Student: The target is a GntR family transcriptional regulator from Bacillota: MQFDSSIPIYLQVSEAIKQDIVAGRRLSGDKLPSGRELALLYRINPNTAARVYQVLESEGVCISRRGLGTFVREDGDLAERIRREMAEENIDRFVSSMREMGFGKEEILVMVQEAL

The starting binder is a nanobody: QVQLVESGGGLVQAGGSLRLSCAASGFTFSRPVMAWFRRAPGKEREFVAAISRDGDRPFYTDSVKGRFTISRDHAKNTVSLQMNSLRPEDTAVYYCAARRGSSLYPKSLAYWGQGTRVTVSA

The predicted pose of the binder on its target:
Amino acid sequence: MQFDSSIPIYLQVSEAIKQDIVAGRRLSGDKLPSGRELALLYRINPNTAARVYQVLESEGVCISRRGLGTFVREDGDLAERIRREMAEENIDRFVSSMREMGFGKEEILVMVQEAL
Amino acid sequence: QVQLVESGGGLVQAGGSLRLSCAASGFTFSRPVMAWFRRAPGKEREFVAAISRDGDRPFYTDSVKGRFTISRDHAKNTVSLQMNSLRPEDTAVYYCAARRGSSLYPKSLAYWGQGTRVTVSA
Repeated sequence: MQFDSSIPIYLQVSEAIKQDIVAGRRLSGDKLPSGRELALLYRINPNTAARVYQVLESEGVCISRRGLGTFVREDGDLAERIRREMAEENIDRFVSSMREMGFGKEEILVMVQEAL
Repeated sequence: QVQLVESGGGLVQAGGSLRLSCAASGFTFSRPVMAWFRRAPGKEREFVAAISRDGDRPFYTDSVKGRFTISRDHAKNTVSLQMNSLRPEDTAVYYCAARRGSSLYPKSLAYWGQGTRVTVSA
């Protein structure tokens, strides 16, 4: 994985894991790599790997089970929730950009309709 | 209409402190993820700090960890960045940013302020 130097590595790895969940490559309830295994997999140091899981826990994506490891949260709607949040952010960015250019609601709606 | 307005920038000597504030308004949702970015002369805008939507958990880029503190006042929809032990390398325009949802990933942020300049002299 190539890293963007303007973004902390642990945020980029966290995003990659969420993309795996949305794509179905990691499922609800799956055991995630240990911090050491994650460090090897992404070629990052162990402290960075620990931060990845702290981010994912704060986002409601994973849970640590003492003595057992870290798991994708057991929530049948998790992948759908992540996908919807990603879509909502894309729409928010689009609408924000269009409004900055001076387009109103009706103009934006027509333009989106024409693009579908 | 979402607006983010930064304040608190200025000129400070190395070793000094500044406190940045960002006032947020116009959101249709009650709990944005909020973040600070900066752009030094001739460089790309880079992530500085973020505060999570739930639990107000802070996350920092390595170069500021231990020196900068992000905090939030939910009632006023403001986020602050307390910057201590400032260095000349911290000289930049600082931008406030926000998004709905829970993601802390910086490239997904939808709302941006116009920035406040911080200059740290040797």

Where do they meet?

Tutor: Mostly along target helices and a loop near its N-terminus. The binder's CDR3 reaches acidic target residues, including Asp4, Glu59, Glu85, Glu89 and Asp92, while CDR2 and the framework cover the target's Ser6, Pro8, Tyr10, Leu11 and Val55. Numbering is sequential along each chain, without an antibody scheme. All structures and outcomes here come from computer prediction, not laboratory measurement.

Student: What does Arg99→Leu do in the binder's CDR3?

Tutor: It is predicted to be very damaging. Arg99 lies against the target's Glu89 and forms a salt bridge with it. Leucine has no charge to offer, which may be why the mutant cannot be placed reliably on the target.

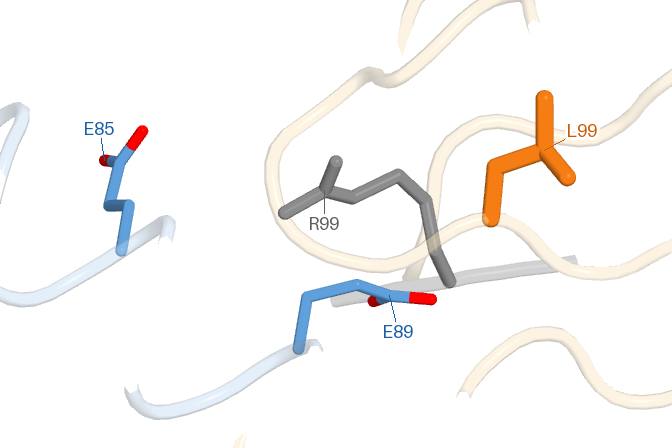
Arg99→Leu is overlaid on the earlier pose, with the old side chain gray, the new one orange, and target Glu85 and Glu89 blue. In every panel, a dashed line is a polar contact in that particular model; the text goes by what most predictions agree on, which may be fewer bonds.

Student: How about Phe59→Trp in CDR2 with Lys107→Tyr in CDR3?

Tutor: The modelled interface deteriorates sharply, leaving no trustworthy arrangement. Phe59 nestles among target Tyr10, Gln54, Val55 and Ser58, while Lys107 pairs with target Asp4 and rests on Ile7. Either the added bulk or the lost charge could be responsible.

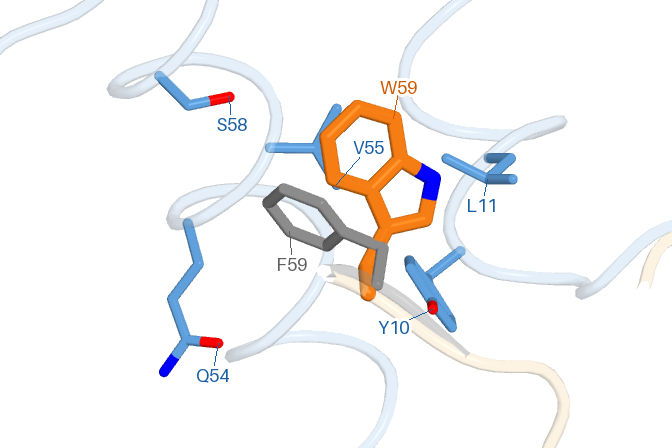
Phe59→Trp is overlaid on the earlier pose beside target Tyr10, Gln54, Val55 and Ser58.

Student: And Lys107→Tyr alone?

Tutor: That is a far poorer predicted binder too, again of uncertain placement. Losing the salt bridge to target Asp4 is a plausible cause. Since this edit does such harm unaided, the double mutant says little about tryptophan.

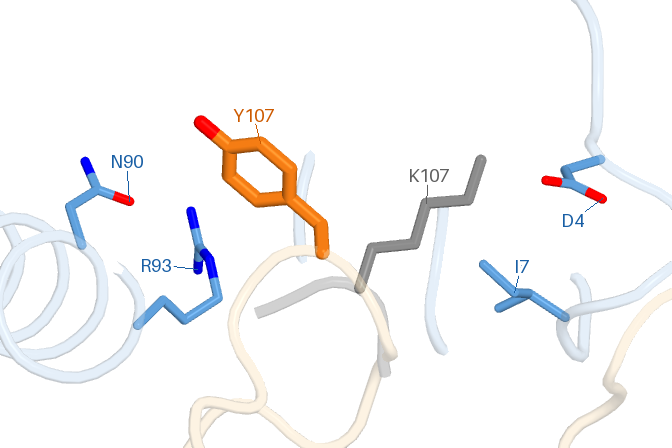
Lys107→Tyr is overlaid on the earlier pose near target Asp4, Ile7 and Arg93.

Student: What about Lys107→Val?

Tutor: It is predicted to weaken binding greatly, and its contacts are uncertain. A small side chain fares like a large one, suggesting that lysine's charge and reach toward target Asp4 are what matter.

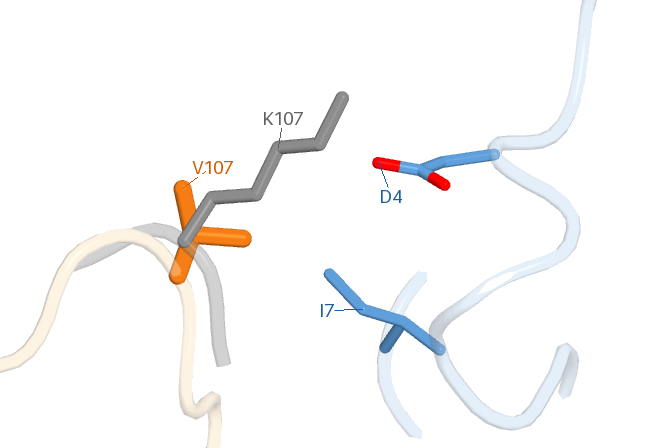
Lys107→Val appears with target Asp4 and Ile7.

Student: Suppose Phe59→Trp comes with Ser102→Tyr in CDR3?

Tutor: The pair is predicted to be very harmful, with no dependable docking. Ser102 sits against target Glu59 and hydrogen-bonds to Glu85, where a ring may not fit, but the two edits cannot be separated. The starting sequence remains the working design.

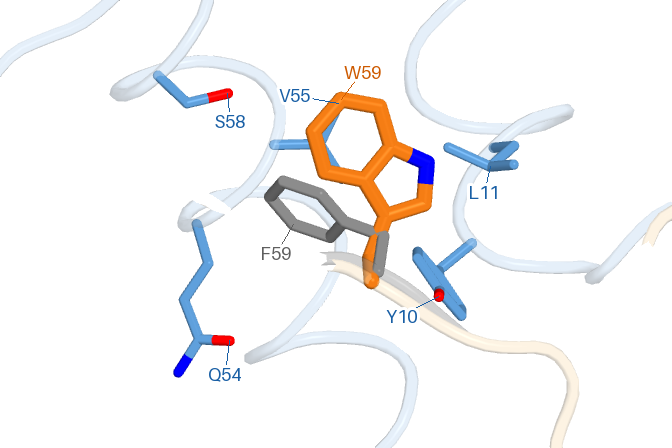
Phe59→Trp is superimposed on the earlier pose among target Tyr10, Leu11 and Val55.

Student: What of Arg57→Ile in CDR2 with Leu109→Tyr in CDR3?

Tutor: The modelled interface improves, and this mutant becomes the working design. Both positions are peripheral. Arg57 grazes target Gln54 and Ser58, and isoleucine only Ser58; Leu109 brushes target Arg93, and tyrosine Glu89 as well. Elsewhere, the binder's Arg100 now leans on target Asp92. The effect may be indirect, and neither edit can claim it alone.

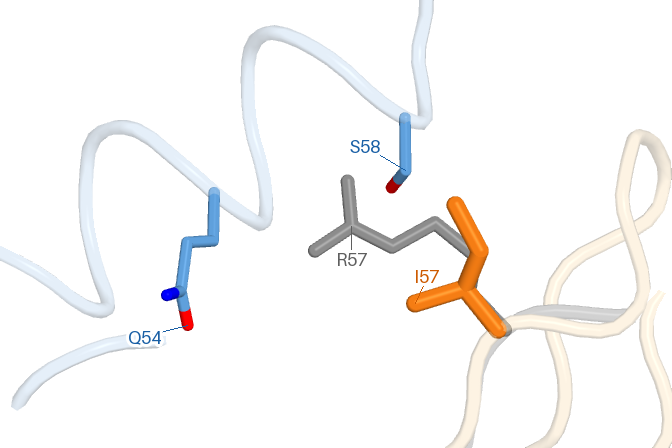
Arg57→Ile is shown beside target Gln54 and Ser58.

Student: And Arg31→Asn in CDR1?

Tutor: It is predicted to be tolerated, with no real change, and is not kept. Neither side chain makes lasting contact with the target.

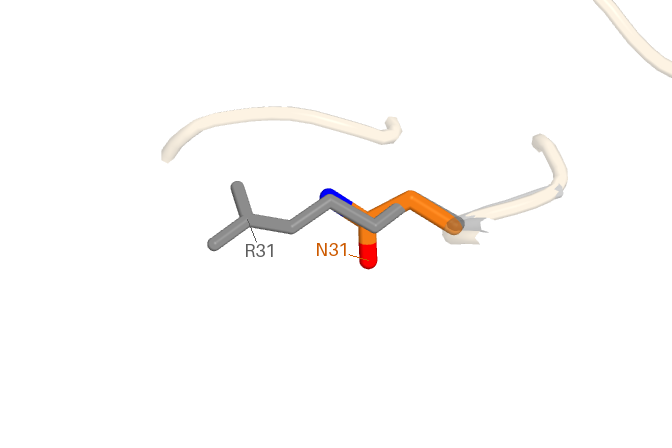
Arg31→Asn is shown with no target residue near enough to draw.

Student: What happens with Tyr109→Phe?

Tutor: It is predicted to be advantageous and joins the working design. With or without the hydroxyl, the ring only skims target Glu89 and Arg93, but the binder's Tyr111 gains a hydrogen bond to target Asp92. Perhaps the less polar ring helps CDR3 settle; its own contacts do not explain the gain.

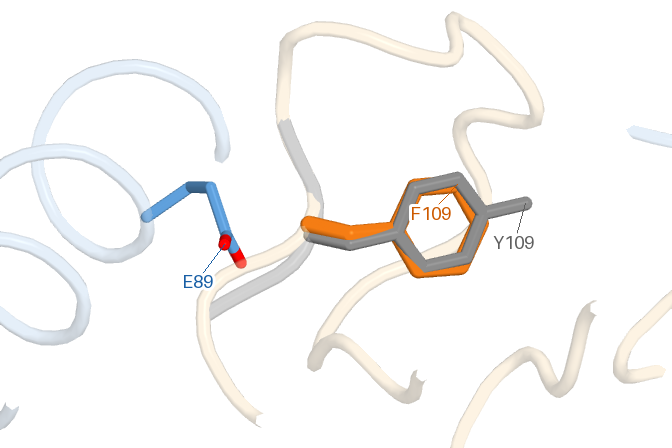
Tyr109→Phe appears next to target Glu89.

Student: How does Arg31→Asn fare on this background?

Tutor: Predicted binding is essentially unchanged, so Arg31 stays. The position still has no stable target contact. Some contacts elsewhere disappear, including that hydrogen bond from binder Tyr111, apparently at little cost.

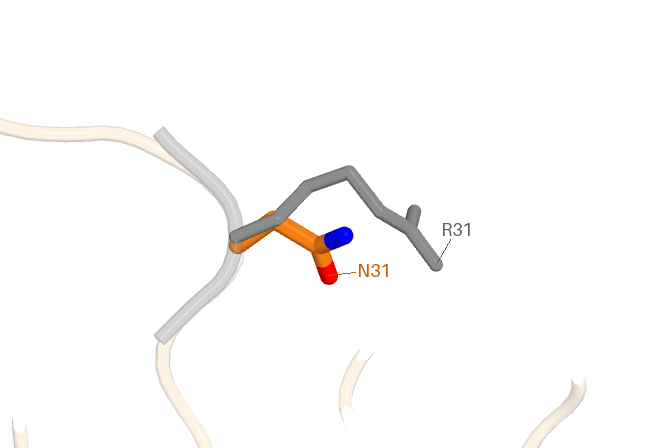
Arg31→Asn is drawn without target residues, as none lies close enough.

Student: What does Phe59→Ile do?

Tutor: It makes a much poorer predicted binder, with no reliable position on the target. Isoleucine is still hydrophobic, but its branched shape probably cannot replace a flat ring against target Tyr10, Gln54, Val55 and Ser58.

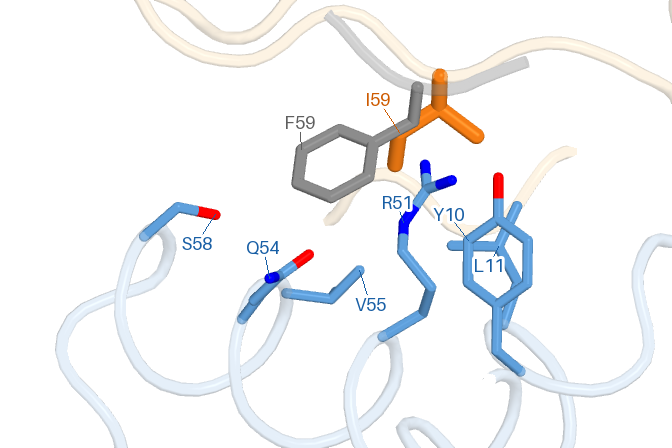
Phe59→Ile is shown among target Tyr10, Gln54, Val55 and Ser58.

Student: And Phe59→Leu with Gly101→Tyr in CDR3?

Tutor: Together they are predicted to be severely damaging, and the binding geometry is unresolved. Leucine removes the same ring, while tyrosine adds bulk and restricts the backbone where glycine just brushes target Glu85. Either could be to blame.

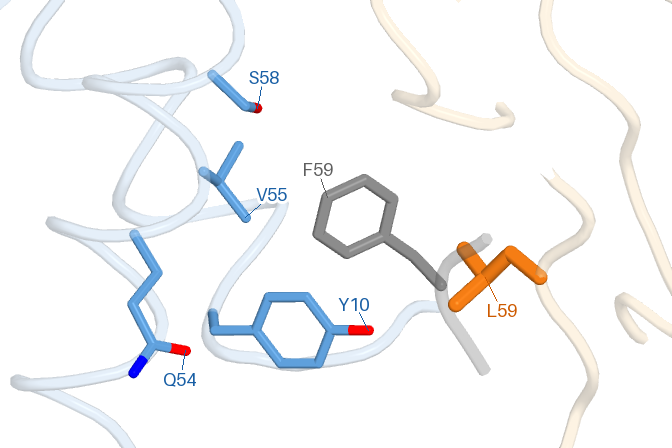
Phe59→Leu appears with target Tyr10, Gln54, Val55 and Ser58.

Student: What about Ser102→Gly?

Tutor: That is predicted to weaken binding. Serine hydrogen-bonds to target Glu85 and the backbone of Glu59, whereas glycine scarcely reaches either. The binder's Ile57, Ala110 and Tyr111 also lose contacts, so the small hydroxyl side chain may help anchor the loop. Ser102 stays.

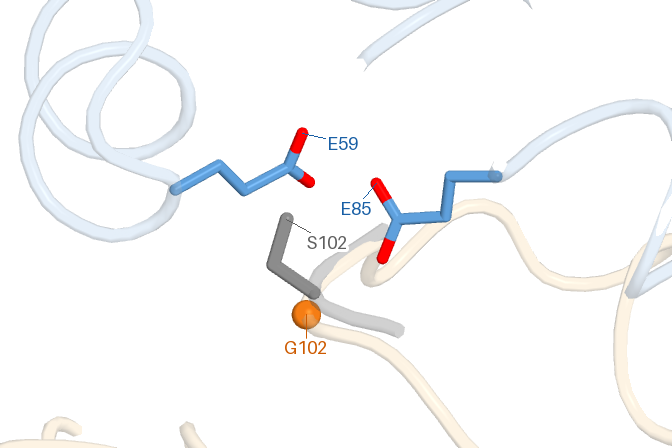
Ser102→Gly is shown with target Glu59 and Glu85.

Student: How does Arg99→Lys turn out?

Tutor: It is predicted to strengthen binding greatly, and enters the working design. Lysine keeps both the packing and the salt bridge with target Glu89. The binder's Glu44 now meets target Ser6, while its Leu104, Ala110 and Tyr111 lose contacts. The more compact charged group may fit better, but these contacts do not account for so large a gain.

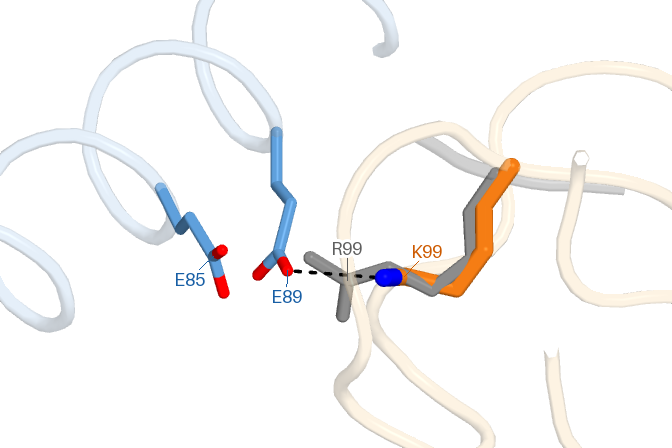
Arg99→Lys appears beside target Glu85 and Glu89.

Student: And Phe109→Gln?

Tutor: The modelled interface deteriorates drastically, and no convincing complex emerges. Phe109 has only glancing contact with target Arg93, so I infer that its hydrophobic bulk supports the shape of CDR3 in a way polar glutamine cannot.

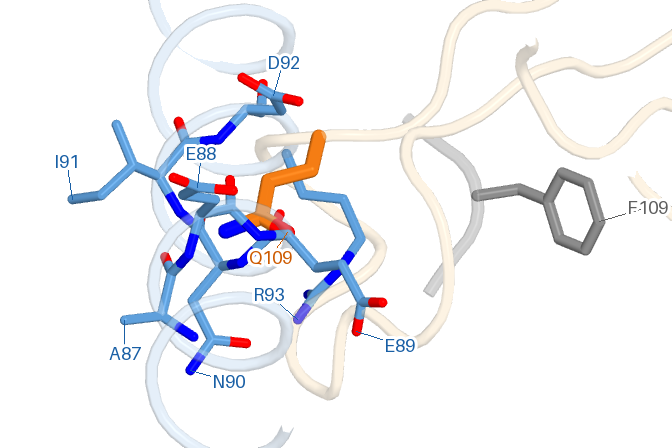
Phe109→Gln is overlaid on the earlier pose alongside target Ala87 through Arg93.

Student: What does Ser103→Gln do in CDR3?

Tutor: It is predicted to be harmful. Glutamine keeps serine's hydrogen bond to target Lys18 and adds another to Glu85, but binder Ser102 loses its bond to the target's Glu59 backbone, and binder Glu44 leaves target Ser6. The longer side chain may nudge its neighbour out of place.

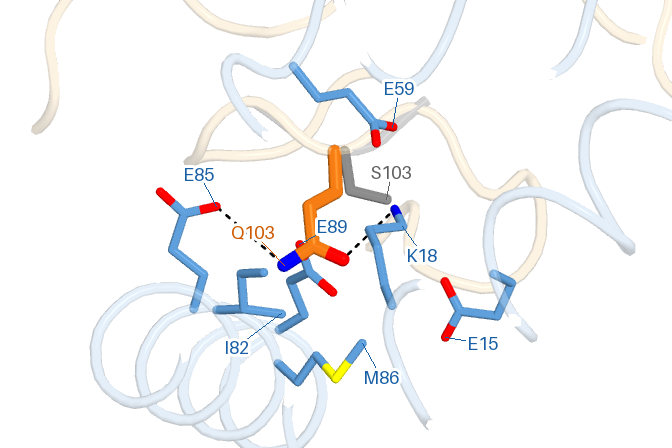
Ser103→Gln is shown near target Lys18, Glu59 and Glu85.

Student: What about Ser103→Ile with Phe109→Leu?

Tutor: This mutant is a far poorer predicted binder. Isoleucine rests against target Lys18 and Glu85 without serine's hydrogen bond, while leucine, like phenylalanine, only grazes target Arg93. Despite new contacts elsewhere, binder Ser102 again loses its bond to target Glu59, and binder Phe59 slips off target Gln54. Crowding at position 103 would fit, though the missing ring at 109 may contribute.

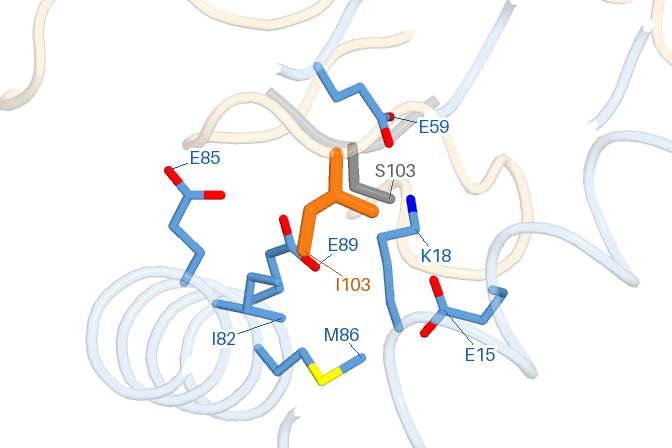
Ser103→Ile appears near target Lys18, Glu59 and Glu85.

Student: And Phe59→Asp?

Tutor: It is predicted to be highly damaging. Aspartate still touches target Tyr10, hydrogen-bonds to it and forms a salt bridge with Arg51, but gives up the ring's packing on Gln54, Val55 and Ser58. The binder's framework residues Glu46 and Phe47 also lose their hold on target Ser6. New polar bonds seem a poor trade for that broad fit.

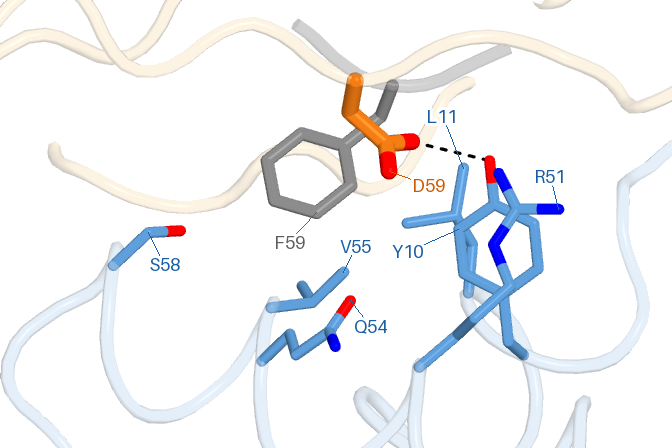
Phe59→Asp is shown among target Tyr10, Arg51, Gln54 and Val55.

Student: Which design comes out best overall?

Tutor: The working design carrying Arg57→Ile, Arg99→Lys and Leu109→Phe, a far better predicted binder than the start, with a confidently modelled interface: QVQLVESGGGLVQAGGSLRLSCAASGFTFSRPVMAWFRRAPGKEREFVAAISRDGDIPFYTDSVKGRFTISRDHAKNTVSLQMNSLRPEDTAVYYCAAKRGSSLYPKSFAYWGQGTRVTVSA

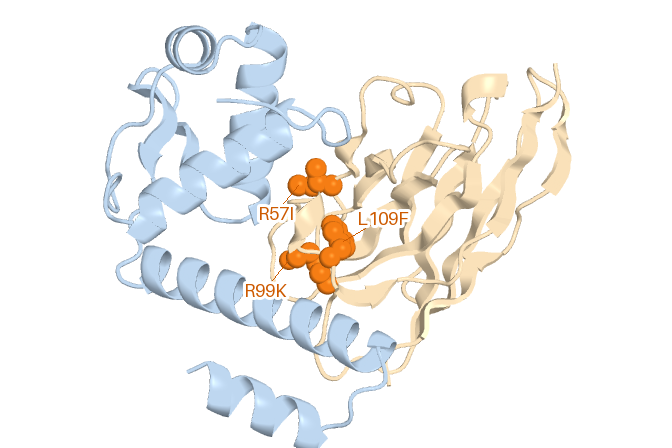
The whole final complex shows the target in pale blue and the binder in pale orange, with side chains that differ from the start as orange spheres.

Student: So what does this target want from a binder?

Tutor: The predictions favor positive CDR3 side chains facing the target's acids: Lys99, in preference to arginine, at Glu89, and Lys107 at Asp4. Binder Arg100 likewise pairs with target Asp92, though no mutant tests it. They favor phenylalanine at binder position 59, against target Tyr10 and Val55, and small, hydrogen-bonding serines at 102 and 103, beside target Glu59, Glu85 and Lys18. At binder position 109 they prefer phenylalanine, although it hardly meets the target. Ile57 is carried along without separate evidence, and position 31 accepts arginine or asparagine alike.

They argue against uncharged replacements at 99 or 107, aliphatic or acidic ones at 59, glycine at 102, larger side chains at 103 and glutamine at 109.